Scientist: The target is a Pseudomonas aeruginosa group protein containing an AbiEi antitoxin N-terminal domain: MTRLKLIRVLNELAAQGIWCISHRNLGRLFGEAGKGLTVALARHSKDQLITRLGKGFYLVPNAPRPLNHLEQLANWLRPDDWFYLSLESALHEADWISQIPNRLTFMTSGRSYVYDTSVGIIEFVHTERSPDEWLPQTRLNDFRGIRIAPPELALQDLKRVGRNLDLVRPEDERD

The starting binder is a nanobody: EVQLVESGGGLVQAGGSLRLSCVASGIILDHSRMAWYRQPPGNERDWVATIGSRSALYADSVKGRFTVSRDNAKNTLYLQMNSLEPEDTATYYCWDSPLQIWGQGTLVTVSS

Modelled complex:
Amino acid sequence: MTRLKLIRVLNELAAQGIWCISHRNLGRLFGEAGKGLTVALARHSKDQLITRLGKGFYLVPNAPRPLNHLEQLANWLRPDDWFYLSLESALHEADWISQIPNRLTFMTSGRSYVYDTSVGIIEFVHTERSPDEWLPQTRLNDFRGIRIAPPELALQDLKRVGRNLDLVRPEDERD
Amino acid sequence: EVQLVESGGGLVQAGGSLRLSCVASGIILDHSRMAWYRQPPGNERDWVATIGSRSALYADSVKGRFTVSRDNAKNTLYLQMNSLEPEDTATYYCWDSPLQIWGQGTLVTVSS
Repeated sequence: MTRLKLIRVLNELAAQGIWCISHRNLGRLFGEAGKGLTVALARHSKDQLITRLGKGFYLVPNAPRPLNHLEQLANWLRPDDWFYLSLESALHEADWISQIPNRLTFMTSGRSYVYDTSVGIIEFVHTERSPDEWLPQTRLNDFRGIRIAPPELALQDLKRVGRNLDLVRPEDERD
Repeated sequence: EVQLVESGGGLVQAGGSLRLSCVASGIILDHSRMAWYRQPPGNERDWVATIGSRSALYADSVKGRFTVSRDNAKNTLYLQMNSLEPEDTATYYCWDSPLQIWGQGTLVTVSS
């Protein structure tokens, strides 16, 4: 890919509100693949025309970052796994934990991992909980693009993980 | 331009079938998690089905009647809807989870 063609495509992505894009989809846009694409993107990243977010993903310059960018990033990091917001994040949003978490916390069908990225921290914690158990209890937040556990489920998950239980407000101090 | 375009909606009698299509352009659908949602007239948007790389998940109200699938060669997501009921009347939306983009929607009307 040429410098001019890259700038033009990135401007088009930004105009569509796309602030992050995969290596593979950049290849589709340019009709390039394999080592040639990898080398070209590494060169343009070194020249600061495009910024790597992490393995296989790039930031689109001049694209506004929406309020739900960590939720979007979670979806991009785990395109094949199911996950839902739970643990400290869901408990804090329900005011069952006063401390503001420094990350979004998810239960997932995939492996446990902490992604510490330039745009924020996302933690996935593996669970054997089946979709038949969690789907009826969670709700999709349309704007955020994620399913969210109610505080009761988030507490059950936190107990299974076995951490930060001392941060949870006593039952008589909750709504 | 990156976009999702739904088609295949229409008027159908209860008990009938329809197949919805969602064609993506400007992006590869490959293994990405995608979903179908629907919005009944005057109501909130409801989740219908999600397809990932390994499996599909369905709302209880459509299990056994609807099937989500994709054809990567055609860059298209499908929703096969069987045994349609009047309660299935809604505008159906395709949603790409990684990019969080919606299609324009396609209207399905199920008459009794």

Where does it sit, numbering each chain sequentially?

Colleague: Its CDR1 lies against the target helix bearing Arg24, Asn25 and Arg28, and reaches the loop from Arg78 to Trp82. CDR2 meets that loop too, while CDR3 faces the target helix bearing Gln72, Asn75 and Trp76. All structures and binding effects here are a model's predictions, presumably reasonable but not measured. We compare each variant with the best design so far, the reference.

Scientist: The binder's Asp30, in CDR1, forms a salt bridge with target Arg24. In short, what is the expected effect of D30G?

Colleague: It is expected to diminish binding. The model cannot place this variant confidently. Glycine removes the charge and makes the loop more flexible, and either could be costly.

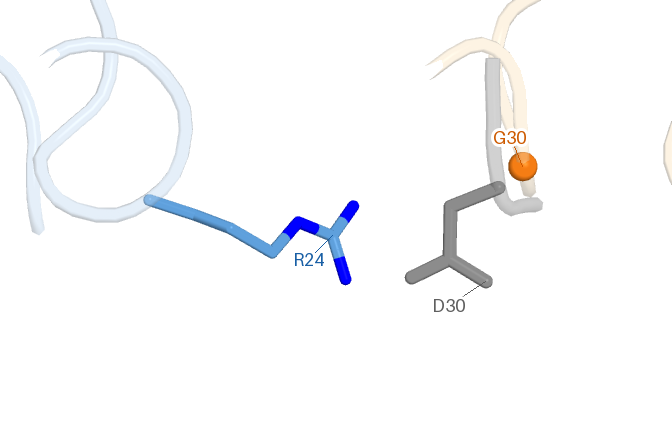
D30G beside target Arg24, with the old side chain gray, the new one orange and target residues blue. These views use one predicted model apiece and draw its polar contacts as dashes; the text follows the consensus of the predictions, so the two can differ.

Scientist: In CDR1, Ile28 packs against target Arg24 and Arg28, with a backbone hydrogen bond to Asn25. In CDR2, Ser53 hydrogen-bonds to target Asp80. Do I28T and S53A together improve recognition?

Colleague: No, predicted recognition worsens, and again no reliable pose emerges. Threonine offers less nonpolar surface and alanine lacks the hydroxyl, but their effects cannot be separated.

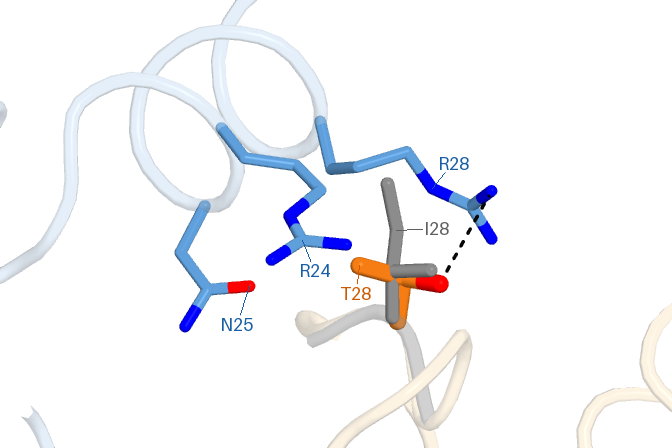
I28T with target Arg24, Asn25 and Arg28.

Scientist: Pro98, in CDR3, rests on target Trp76 and makes a backbone hydrogen bond to it. True or false: with P98N, the binder no longer binds as well as the reference.

Colleague: False; it is predicted to bind better, and becomes the reference. Asn98 still rests on Trp76, though the hydrogen bond is absent in this pose. The contacts don't explain the gain; perhaps removing proline's ring lets the loop settle.

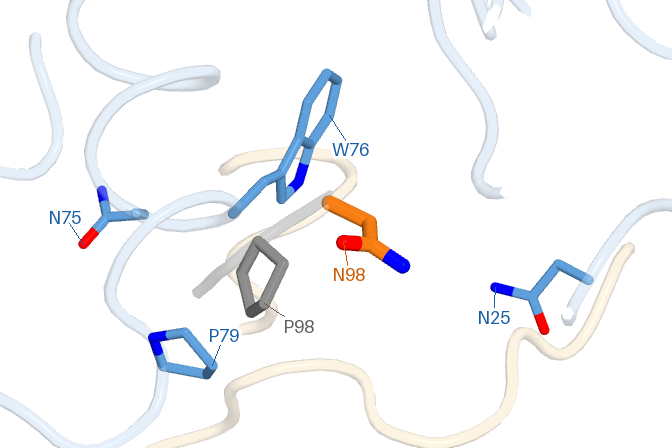
P98N with target Asn25, Asn75, Trp76 and Pro79.

Scientist: The binder's Ile28 now contacts target Arg28 through packing and a backbone hydrogen bond. Arg33, also in CDR1, hydrogen-bonds to the target backbone at Arg78 and Asp81. What is the expected outcome of I28F with R33K?

Colleague: Probably much improved binding, so both mutations enter the reference. Phe28 packs against target Arg24 and Arg28 and has a backbone hydrogen bond to Asn25. Lys33 keeps arginine's backbone partners and adds packing on target Pro79 and Trp82. An aromatic ring can stack well against arginines, and the slimmer lysine may fit the loop better, but neither can be credited alone.

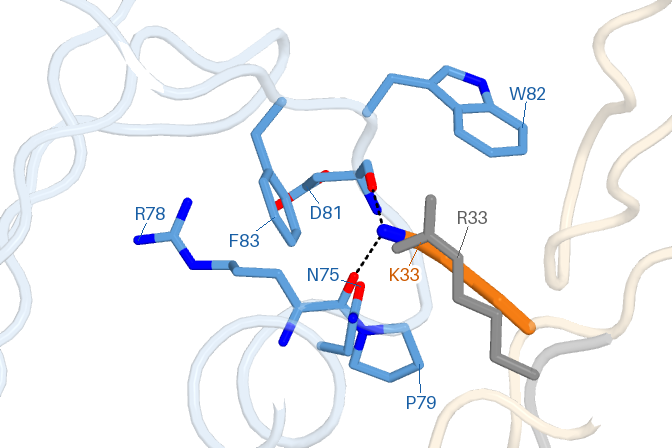
R33K with target Asn75, Arg78, Pro79, Asp81 and Trp82.

Scientist: In CDR1, Ile27 lies against target Asn25, with a backbone hydrogen bond to Arg28. In CDR2, Leu57 touches target Trp82, Pro131 and Leu135. What do I27P and L57I together do to the interaction?

Colleague: They loosen it greatly in the prediction. Ile57 keeps the same partners, while Pro27 keeps its hydrogen bond but packs on target Arg28 and Leu29. The binder's Phe28 leaves target Arg24, and its Val2 loses target Gln16 and Ile18. Despite some new contacts, this suggests an unfavorable rearrangement of CDR1, though Ile57 may contribute.

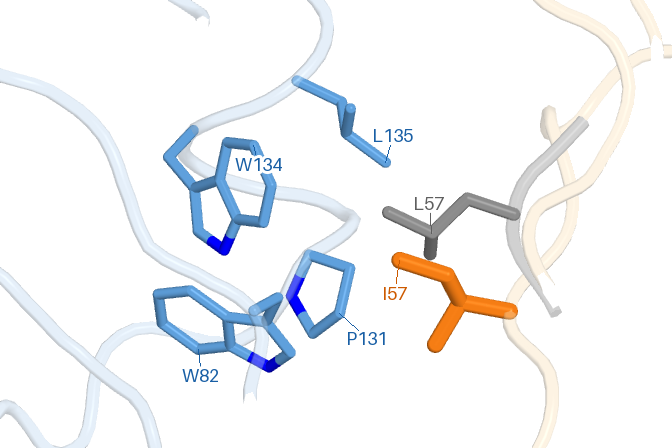
L57I with target Trp82, Pro131, Trp134 and Leu135.

Scientist: Take the same Ile27, against target Asn25 and Arg28. What effect should I27H have?

Colleague: It is expected to diminish binding sharply. His27 finds no stable contact and the binder shifts. Its Asp30 gains a salt bridge with target Arg28, but Val2 and Phe28 lose the same contacts as in the previous variant. Isoleucine's branched, nonpolar shape may hold this end of the binder in place.

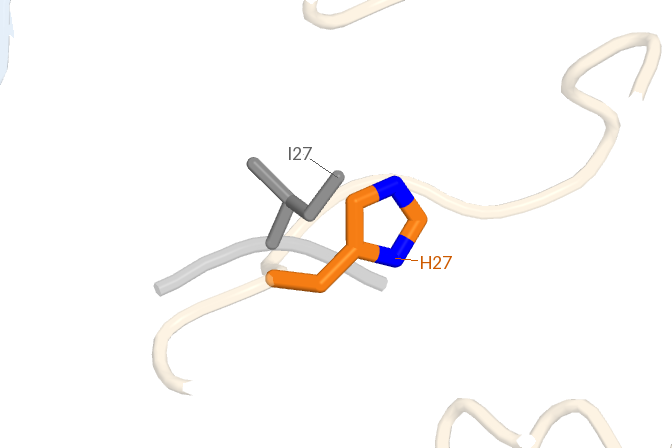
I27H, with the old binder laid onto the new pose and no target residue near enough to draw.

Scientist: Thr50, in CDR2, sits against target Trp82. Does T50F improve recognition?

Colleague: No, predicted recognition becomes far worse. Phe50 still touches Trp82, while the binder's His31 loses target Arg24. The contacts say little about so large a drop, but the ring may be too bulky for this spot.

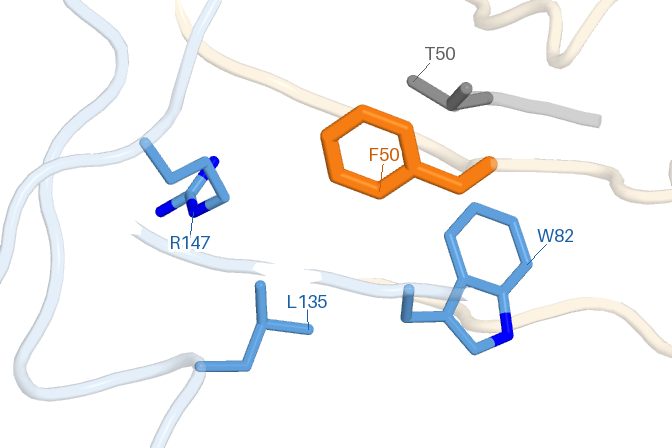
T50F with target Trp82, Leu135 and Arg147.

Scientist: Gln100, in CDR3, packs against target Gln72. True or false: Q100G leaves the binder binding less well than the reference.

Colleague: False; it is predicted to bind about as well, and the reference stays. Gly100 only grazes Gln72. Elsewhere, the binder's Trp47 reaches target Arg147, and its Ser53 gains a backbone hydrogen bond with target Pro79. Either glutamine contributes little or these contacts compensate.

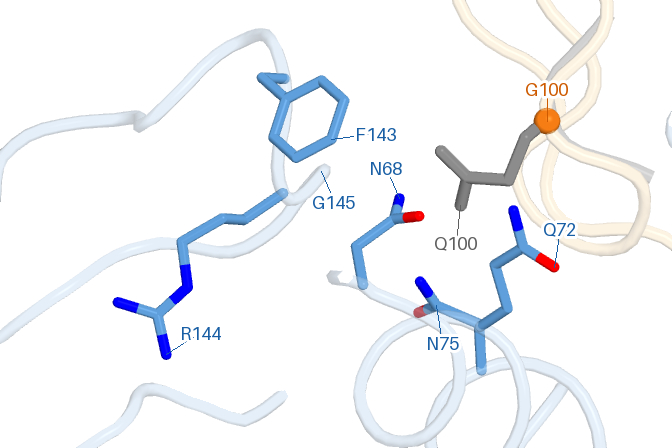
Q100G with target Asn68, Gln72, Asn75 and Phe143.

Scientist: The binder's Phe28 lies against target Arg24 and Arg28, with its backbone bond to Asn25. Its Asn98 currently has both packing and a backbone hydrogen bond with target Trp76. What outcome is expected from F28L plus N98D?

Colleague: Probably diminished binding. Both new residues keep those contacts, so a change of partners doesn't explain it. Leucine may suit the arginines less than an aromatic ring, or aspartate's charge may be unwelcome beside tryptophan.

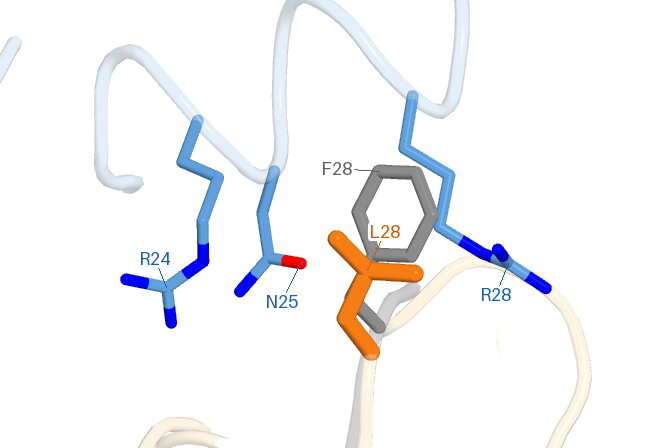
F28L with target Arg24, Asn25 and Arg28.

Scientist: Ser55, in CDR2, hydrogen-bonds to target Trp82. What does S55A do to the interaction?

Colleague: It is predicted to loosen it. Ala55 merely rests against Trp82, and a new contact between the binder's Leu57 and target Trp134 does not make up the difference. The serine hydroxyl probably matters.

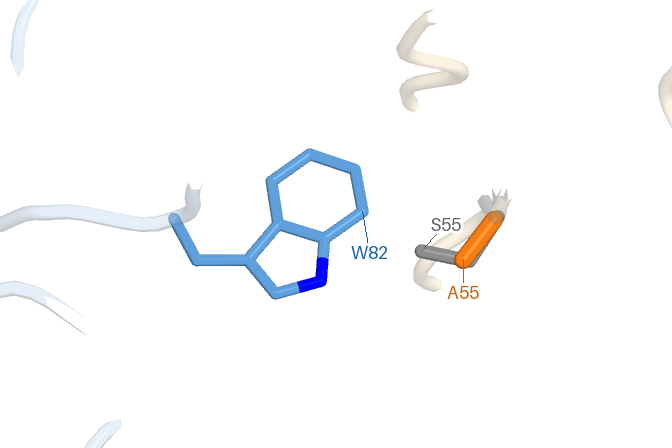
S55A with target Trp82.

Scientist: The binder's Phe28 touches target Arg24, Asn25 and Arg28. Its Lys33 bonds to the target backbone at Arg78 and Asp81 and packs on Pro79 and Trp82. What should F28H with K33F do to binding?

Colleague: The pair is expected to diminish it greatly, leaving no trustworthy pose. Phenylalanine's side chain cannot donate lysine's hydrogen bonds, and histidine is smaller and more polar than the ring it replaces. Either or both could be responsible.

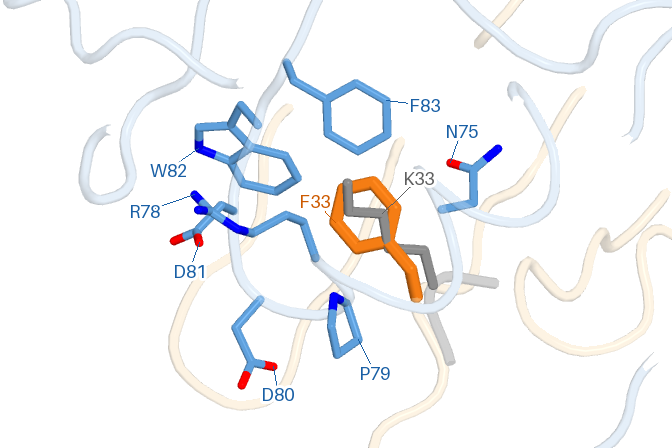
K33F with target Arg78, Pro79, Asp80, Asp81 and Trp82.

Scientist: The binder's Ser53 hydrogen-bonds to target Asp80. Does S53K improve recognition?

Colleague: No; predicted recognition is essentially unaffected, and we keep the reference. Lys53 lies against Asp80 without forming a salt bridge. The serine's hydrogen bond seems replaceable, and a nearby opposite charge brings no evident benefit.

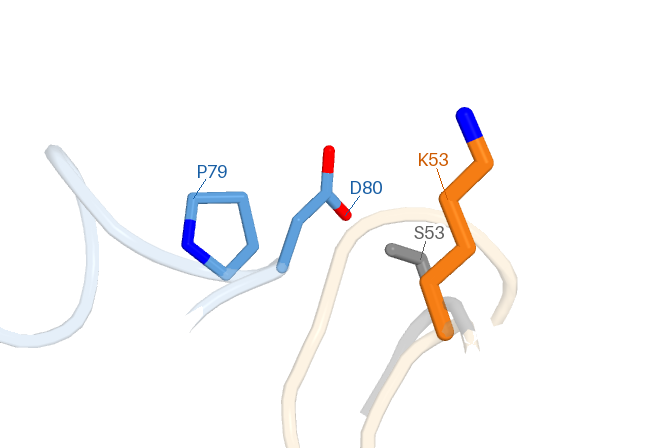
S53K with target Pro79 and Asp80.

Scientist: Ser97, in CDR3, packs against target Asn75. True or false: with S97L, binding falls below that of the reference.

Colleague: False; predicted binding is better, and this becomes the reference. Leu97 stays against Asn75. The binder's Lys33 now also packs on and hydrogen-bonds to that asparagine, and its framework Tyr37 bonds to target Asp142. Leucine probably fills the space better and helps seat these polar contacts.

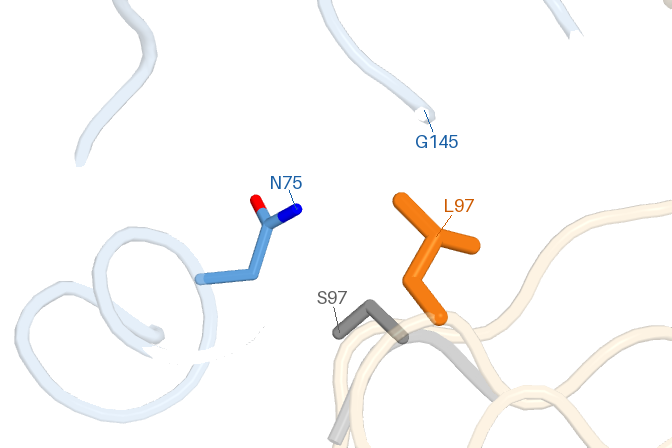
S97L with target Asn75 and Gly145.

Scientist: Gly52, in CDR2, just brushes target Pro79 and Trp82. Leu99, in CDR3, packs on target Ile18 and Trp76. What is the expected outcome of G52Q with L99F?

Colleague: Probably diminished binding. Phe99 adds target Ile21 to its partners, and Gln52 packs on target Asp80, Asp81 and Trp82, hydrogen-bonding to the backbone of both aspartates. However, the binder's Lys33 loses target Trp82, and its Ser53 loses a backbone bond with target Pro79. The larger side chains may displace better contacts than they make.

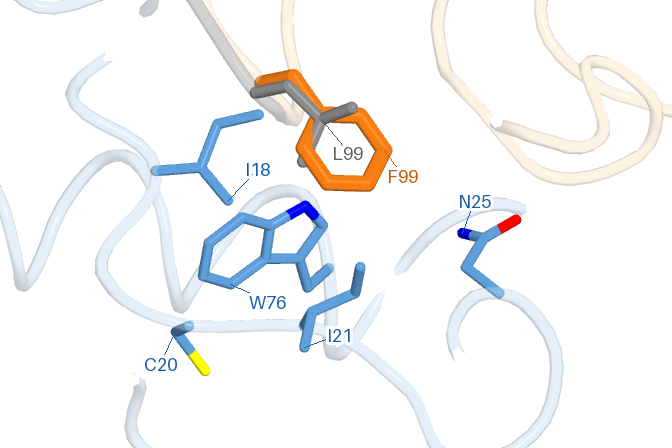
L99F with target Ile18, Ile21, Asn25 and Trp76.

Scientist: And what does G52Q do alone, replacing that glycine beside target Pro79 and Trp82?

Colleague: It also loosens the predicted interaction. Gln52 makes the same backbone bonds, the binder's Lys33 and Ser53 suffer the same losses, and its Arg54 leaves target Asp80. Glutamine is thus enough to do harm, probably by crowding the target loop, while L99F's own effect remains uncertain.

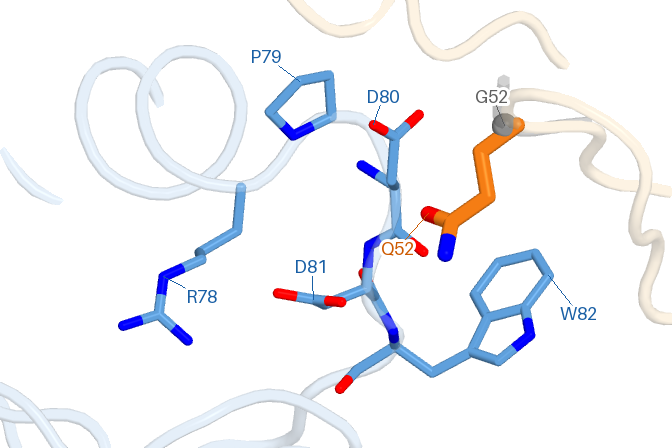
G52Q with target Pro79, Asp80, Asp81 and Trp82.

Scientist: Which design comes out best overall?

Colleague: The one carrying I28F, R33K, S97L and P98N, confidently modelled and predicted to bind far better than the start: EVQLVESGGGLVQAGGSLRLSCVASGIFLDHSKMAWYRQPPGNERDWVATIGSRSALYADSVKGRFTVSRDNAKNTLYLQMNSLEPEDTATYYCWDLNLQIWGQGTLVTVSS

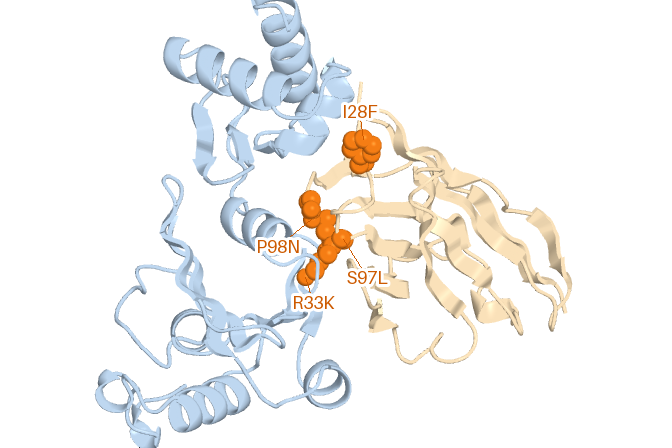
The final complex, with the target pale blue, the binder pale orange and side chains that differ from the start as orange spheres.

Scientist: So what does this target want from a binder?

Colleague: Against the target's Arg24 to Arg28 stretch, the predictions favor the binder's branched Ile27, acidic Asp30 and aromatic Phe28. At the target's Arg78 to Trp82 loop, they favor Lys33 bonding to the backbone, a hydroxyl at binder position 55, and small residues at 50 and 52. The support for Phe28 and Lys33 comes only from paired mutations.

In CDR3, they favor nonpolar Leu97 against target Asn75, and Asn98 over proline against target Trp76. Binder positions 53 and 100 look more tolerant. They disfavor histidine at 27, removing the side chains' polar groups at 30 or 55, and adding bulk beside target Trp82 at 50 or 52, even when it makes new hydrogen bonds.